# Reshaping a nanobody against a cupin domain

The target is a cupin type-2 domain-containing protein from a Clostridiales bacterium: MTEKTYQMKPAPEALQGHWADTILYRDDAAILHEFLPKGGEVPPHSVPHAVFIVILKGAVHVASGSLTYTRYPAGTVVEIPPGDIAGVRNEEDEIAEFFVFKAGA

The starting binder is a nanobody: QVQLQESGGGLVQAGGSLRLSCAASGNTSALLEMGWYRQAPGKEREFVAAIDYTGSTSYADSVKGRFTISRDNAKNTVYLQMNSLKPEDTAVYYCASFPQYYWGQGTQVTVSS

Co-folded model of the target and the binder:
């Protein structure tokens, strides 16, 4: 068999701020599963890879390049080009659940 | 939990150099990416540089070519070599880790003209 599997950790029953589970992290790919409650933030930073934010529940506000935060609801995939500084916030009551994918260069 | 401790800050004349260190301790096995931010008085904290455990780096445009981030995985330590320093580099420099966002207490860098 040539497929590989990675096991997600269960989310904690009570969130104490930002929660992230690294499903995989390699030179050519990363997949993270994250929960961000109201007031939570992923501080602005950049990586030399394309980043995809796949929003499953709630909404997040994303700033890229301009540092102006724009709201994106569940069902949105946000792409951040390699090298762009980006940050993520949740300014709303519903907990945001999302995946972050980093694609190799 | 993880503790981050910055060191190496100080007073330096414009054009000079400093090397900051950030040592991580505690449950460091989940630290995949570490980086530096800075905050000048009256300004928001801004991104400076980041490095992941594979050695891939990224920099803010304002520091490219002058600052170099590096890491020693055996020591769980990240360094910021700051060359050609300018007065506008004056700030408190903070070490941070990802994806769980731990922060150090900061180290002051002052660049005099």

Numbering is sequential along each chain, without an antibody scheme. All structures and outcomes here are computed, and none has been tested experimentally.

The site combines target strand residues, including A20, T22, Y25 and K102, with loops around D27 and P43 to H49. The nanobody's CDR1 and CDR2 meet at target Y25, with CDR1 also reaching K102 and CDR2 reaching S46. CDR3 lies against target A20, P43 and H45, while framework residues Y37, F47 and W103 cover the P43 to H45 stretch. Each candidate alters the incumbent, the best binder so far.

## Candidate 1

With T57Q in CDR2 and Q100N and Y101F in CDR3, computed binding goes up sharply, and all three carry forward. The shorter N100 keeps the hydrogen bond to the target's A20 backbone and adds packing there. F101, lacking the hydroxyl, stays on target P43 but leaves H18 and V42, while position 57 still only grazes P48. A snugger CDR3 is a plausible cause, though no change is isolated.

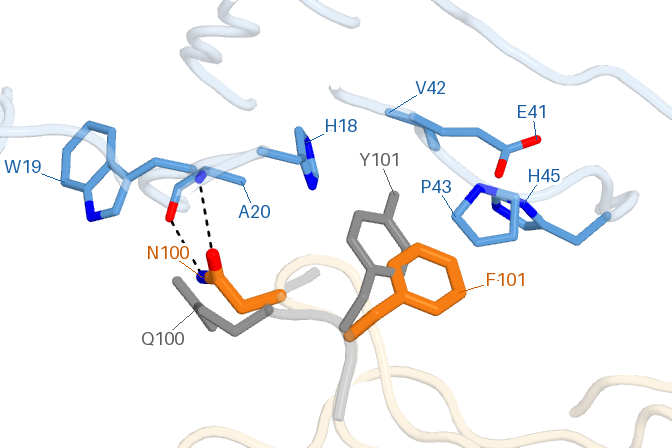
Y101F and Q100N near target H18, A20, V42 and P43, with old side chains gray, new ones orange and target residues blue. Throughout, dashed lines are the polar contacts of just the one model drawn; the text follows the consensus of the predictions, so the two can differ.

## Candidate 2

L32R and E33D in CDR1, with S56T in CDR2, make a poorer predicted binder. Arginine keeps leucine's contact with target Y25 but loses T22. D33 retains the salt bridge to target K102 and a hydrogen bond to Y25, without packing on that ring, and T56 rests on P48 as serine does. Thinner CDR1 packing may be the cost.

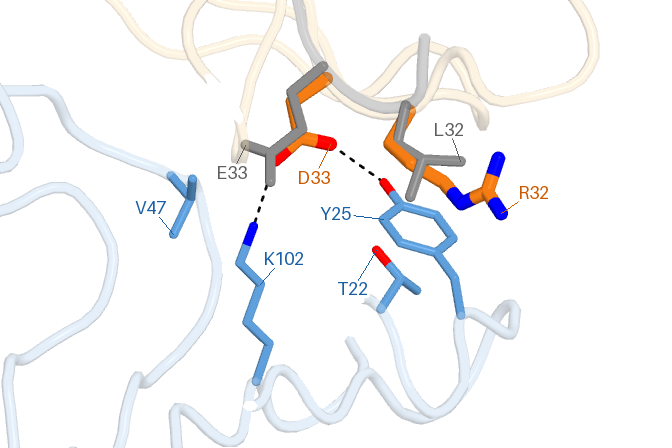
E33D and L32R beside target T22, Y25 and K102.

## Candidate 3

Computed binding goes down with D52E, S56I and F101M. The longer E52 packs on target Y25 and hydrogen bonds to H49, both barely reached by aspartate in this incumbent. I56 and M101 keep target P48 and P43 respectively. However, binder E33 loses Y25 and S58 stops packing on S46, so the added reach may come at its neighbors' expense.

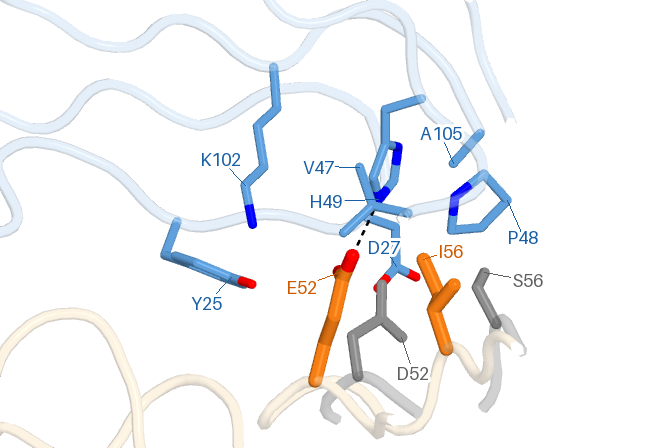
D52E and S56I with target Y25, P48 and H49.

## Candidate 4

E33Y, S56H and S58R give a much poorer predicted binder. No reliable pose emerges, so only the old contacts can guide us. Tyrosine cannot replace E33's salt bridge to target K102, and arginine is far larger than S58, which hydrogen bonds to both backbone and side chain of target S46.

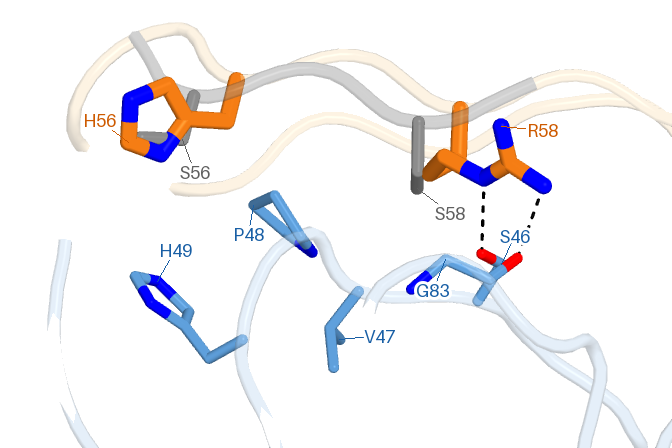
S58R and S56H by target S46, V47 and P48.

## Candidate 5

Next come D52S, S58N and F101Y, and computed binding falls steeply. The model cannot place this binder with confidence. Even the modestly larger asparagine may fit badly where S58 meets target S46 and V47, but the lost charge at 52 and restored hydroxyl at 101 are also suspects.

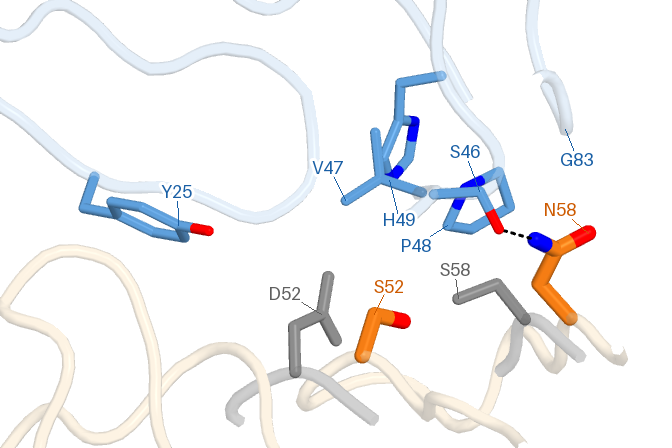
S58N and D52S near target Y25, S46 and V47.

## Candidate 6

Combining D52E with P99T and N100R in CDR3 sends computed binding far down. E52 gains a hydrogen bond to target H49 and a salt bridge to K102, but CDR3 loosens. T99 only brushes the target's A20 and L32, where proline packs, and R100 loses the backbone hydrogen bond to A20. The new polar contacts apparently cannot offset that.

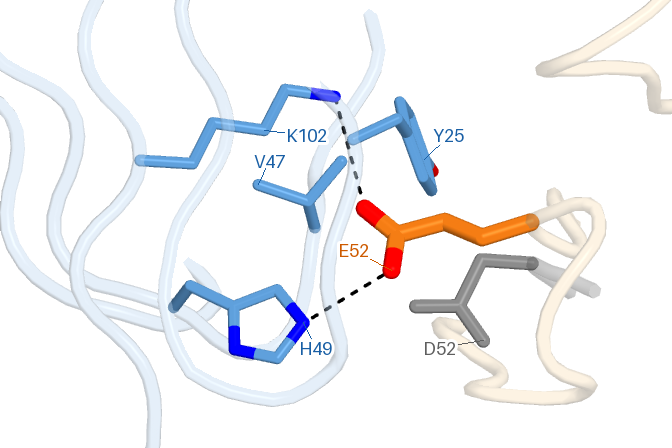
D52E among target Y25, H49 and K102.

## Candidate 7

The candidate with Y53I, T54S, S56P and F101G is a far poorer predicted binder. I53 still packs on target Y25 but cannot make tyrosine's hydrogen bond to its backbone. S54 slips from target D27, P56 stays on P48, and glycine leaves nothing to cover P43. Binder E33 and N100 lose contacts too, suggesting that all three loops loosen.

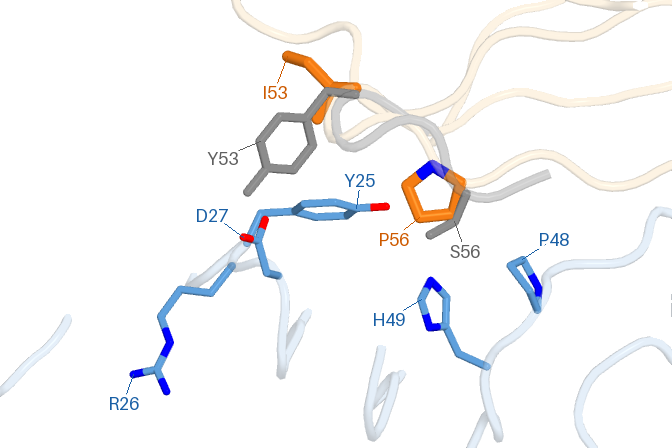
Y53I and S56P against target Y25, D27 and P48.

## Candidate 8

L32N, Y53R, S56Y and Q57I raise computed binding, and this becomes the incumbent. N32 trades packing on target T22 for a hydrogen bond, a natural match for threonine's hydroxyl. Y56 reaches beyond target P48 to H49, A105 and D27, bonding to the D27 backbone, while I57 remains peripheral. R53 packs on target Y25 without the old backbone bond, and binder T54 joins that ring as E33 leaves it. The credit cannot be divided.

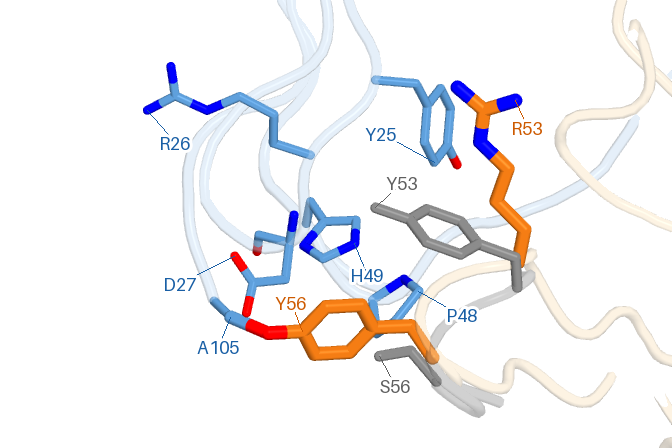
S56Y and Y53R with target Y25, D27, P48, H49 and A105.

## Candidate 9

After D52A, R53S, Y56M and F98Q, computed binding drops heavily. In this incumbent D52 hydrogen bonds to target Y25, which alanine cannot do, and S53 scarcely reaches the ring. M56 loses target D27 and A105, and Q98 swaps aromatic packing on H45 for a hydrogen bond. Smaller side chains probably leave Y25 poorly held.

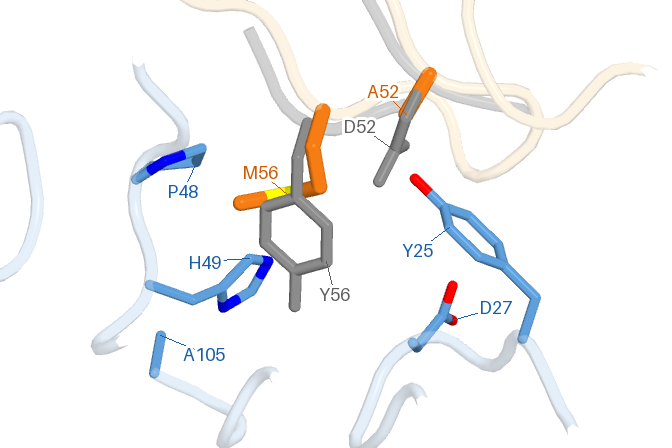
Y56M and D52A near target Y25, D27, P48 and H49.

## Candidate 10

D52T, Y56L and F101Y also yield a much poorer predicted binder. T52 loses the hydrogen bond to target Y25, and L56 keeps only P48. Y101 adds target H18 to its packing on V42 and P43, but neighboring N100 lets go of A20, so the hydroxyl may disturb how CDR3 sits.

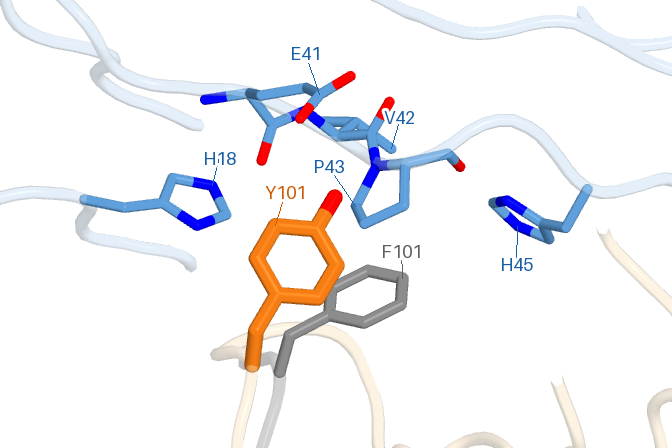
F101Y beside target H18, V42 and P43.

## Candidate 11

Computed binding goes down a long way with D52S, S58D and P99N. There is no dependable pose to inspect. The replaced residues hold target Y25, S46 and A20 respectively, so separate parts of the interface are at risk together. Asparagine also lacks the rigid, nonpolar ring that proline sets against target L32.

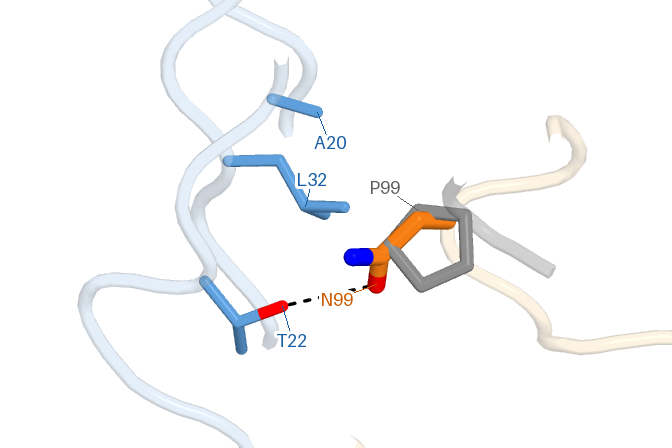
P99N by target A20, T22 and L32.

## Candidate 12

Three CDR2 changes, D52K, R53M and S58Q, produce a far poorer predicted binder. The pose shifts: K52 bonds to the target's D27 backbone in place of Y25, M53 hardly meets Y25, and Q58 leaves S46 for P48 and H49. Binder E33 loses its salt bridge to K102, and Y37 its hold on P43 and the P44 backbone. Longer side chains at 52 and 58 seem to find new partners by displacing the binder.

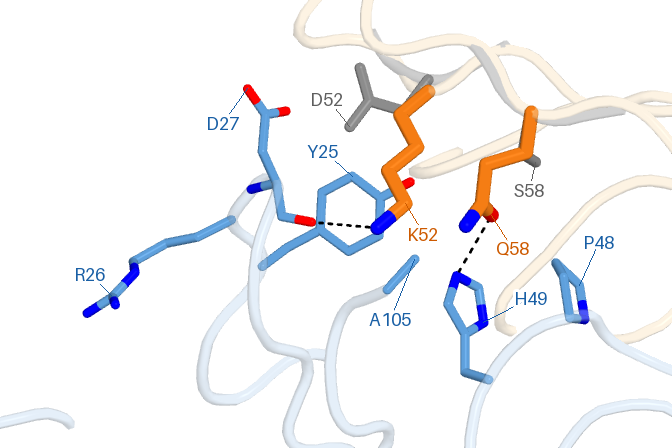
D52K and S58Q near target Y25, D27, P48 and H49, with the old binder laid onto the new pose.

## Candidate 13

With S58Y, F98L and F101L, computed binding goes down. Y58 merely skims target S46, giving up serine's backbone hydrogen bond and its packing on V47. The leucines keep target H45 and P43 covered, while binder N100 moves its bond from A20 to the H18 backbone. Retaining nonpolar cover may limit the damage.

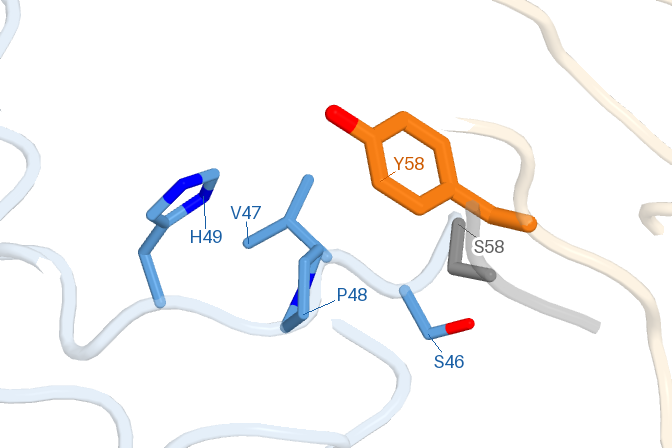
S58Y alongside target S46 and V47.

## Candidate 14

N32F, Y56W and S58R lower computed binding greatly. The pose is too uncertain to read new contacts. Phenylalanine cannot make N32's hydrogen bond to target T22, and tryptophan lacks the hydroxyl of Y56. As in candidate 4, arginine may be too much bulk against target S46.

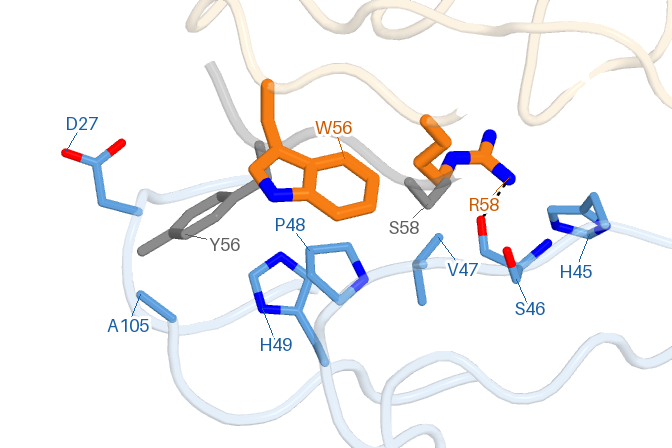
Y56W and S58R near target D27, S46, V47 and P48.

## Candidate 15

The binder carrying N32F, Y56R and F101Y is a much poorer predicted binder. F32 packs on target T22 without a hydrogen bond, and binder R53 comes off Y25. R56 keeps the target's D27 backbone but loses P48 and A105, while Y101 exchanges V42 for a hydrogen bond to H45. These mixed trades do not clearly explain so large a fall.

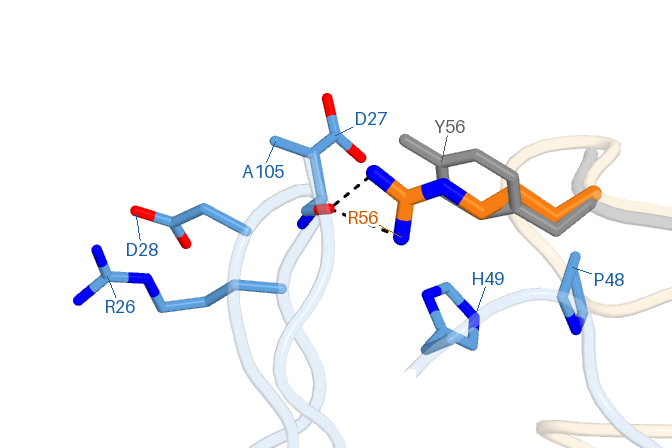
Y56R with target D27, P48, H49 and A105.

## Candidate 16

For R53K, S58T and P99G, computed binding is far lower. No convincing pose is found, although lysine keeps the charge and threonine the hydroxyl. The extra methyl at 58 could crowd target S46, and glycine both frees the CDR3 backbone and removes proline's packing on target A20 and L32.

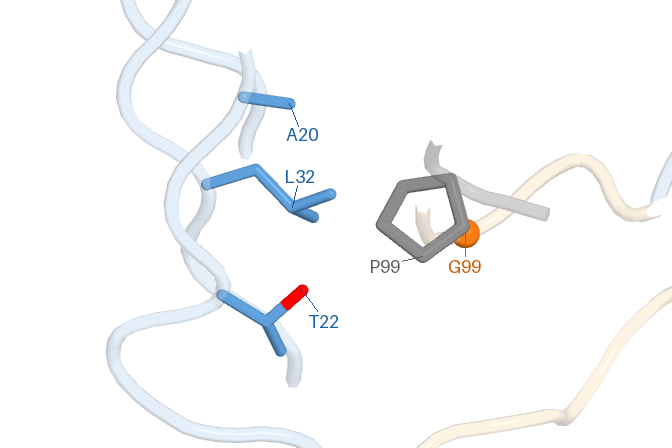
P99G opposite target A20, T22 and L32.

## Candidate 17

L31I, E33D and Y56G make a better predicted binder, which takes over as incumbent. Position 31 has no steady contact before or after, and D33 keeps the salt bridge to target K102. Glycine gives up nearly all of Y56's contacts and F101 leaves target V42, yet S58 regains its hydrogen bond to the S46 side chain. Perhaps CDR2 settles better, but the contacts explain little. Y56's broad footprint proves dispensable, and D33, also present in candidate 2, is acceptable in this setting.

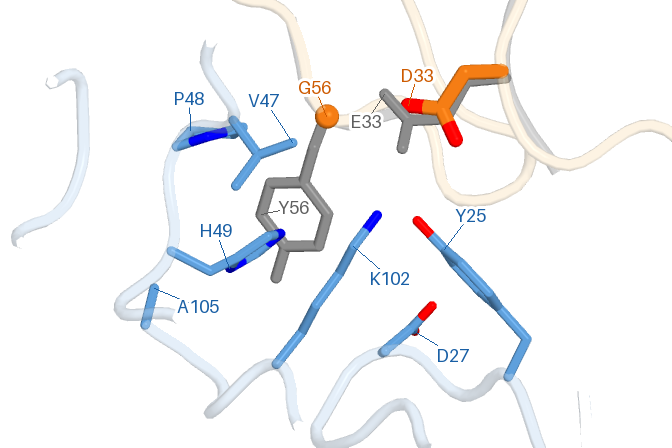
Y56G and E33D near target D27, P48, H49 and K102.

## Candidate 18

Computed binding plunges with D52W, S58L and F98Q. The binder cannot be confidently positioned. Bulky hydrophobic groups replace the small polar ones that hydrogen bond to target Y25 and S46, and the ring on target H45 is gone. Any of these could contribute.

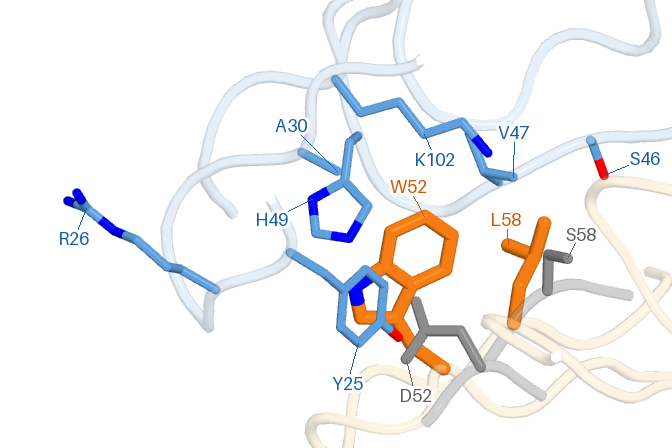
D52W and S58L by target Y25, S46 and V47.

## Candidate 19

N32W, Y59G and F101D leave a far poorer predicted binder. W32 keeps a hydrogen bond to target T22 and spreads over the target's A30, I31, L32 and K102, but binder D52 and T54 lose Y25. Position 59 barely meets the target either way, and D101 puts a charge against nonpolar P43. Despite its larger footprint, the indole may pry CDR2 off Y25.

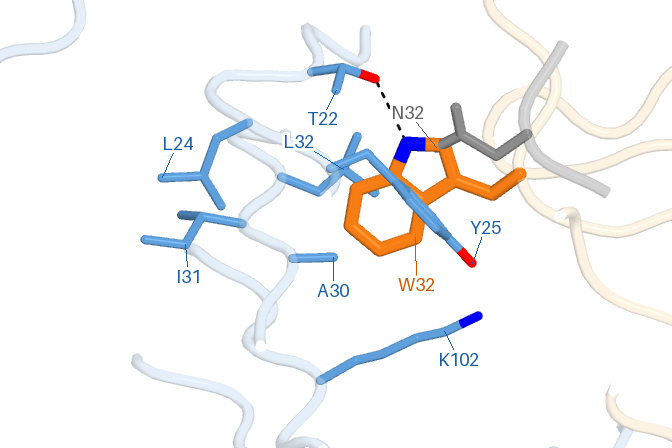
N32W among target T22, Y25, A30, I31, L32 and K102.

## What this target wants

The best design is candidate 17, a far better predicted binder than the start, with a confidently modelled interface. It carries L31I, L32N, E33D, Y53R, S56G, T57I, Q100N and Y101F.

Its sequence is: QVQLQESGGGLVQAGGSLRLSCAASGNTSAINDMGWYRQAPGKEREFVAAIDRTGGISYADSVKGRFTISRDNAKNTVYLQMNSLKPEDTAVYYCASFPNFYWGQGTQVTVSS

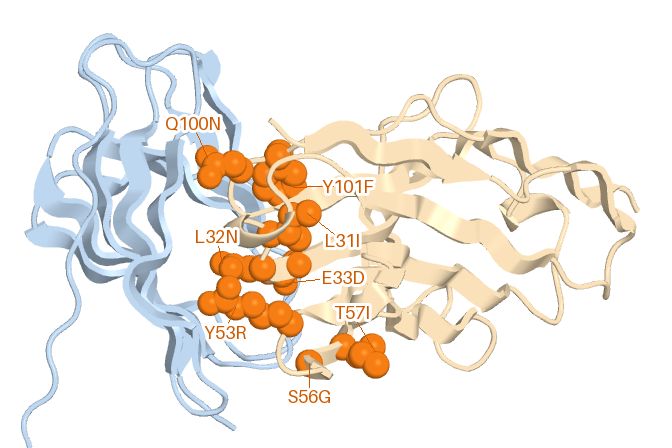
The final complex, with the target pale blue, the binder pale orange and side chains that differ from the start as orange spheres.

Because changes always come in groups, the preferences for single positions are inferences. The predictions favor compact polar side chains at the hydrogen-bonding sites: D52 for target Y25, S58 for S46, N32 for T22 and N100 for the A20 backbone. Every candidate replacing D52 or S58 fares worse, and every one without a reliable pose replaces S58. They also favor an acid at binder 33 facing target K102, and a large side chain such as arginine or tyrosine at 53 against Y25.

Elsewhere they favor nonpolar rings: P99 on target A20 and L32, F98 on H45 and F101 on P43, backed by framework Y37, F47 and W103, which were never varied. Binder positions 31 and 57 offer little contact, and 56 needs no side chain.

The changes to avoid, by these predictions, are added bulk at binder 32, 52 or 58, loss of proline at 99, and a polar or missing side chain at 101. Extra contacts seem to be worth little when they loosen the hold on target Y25, S46 or A20.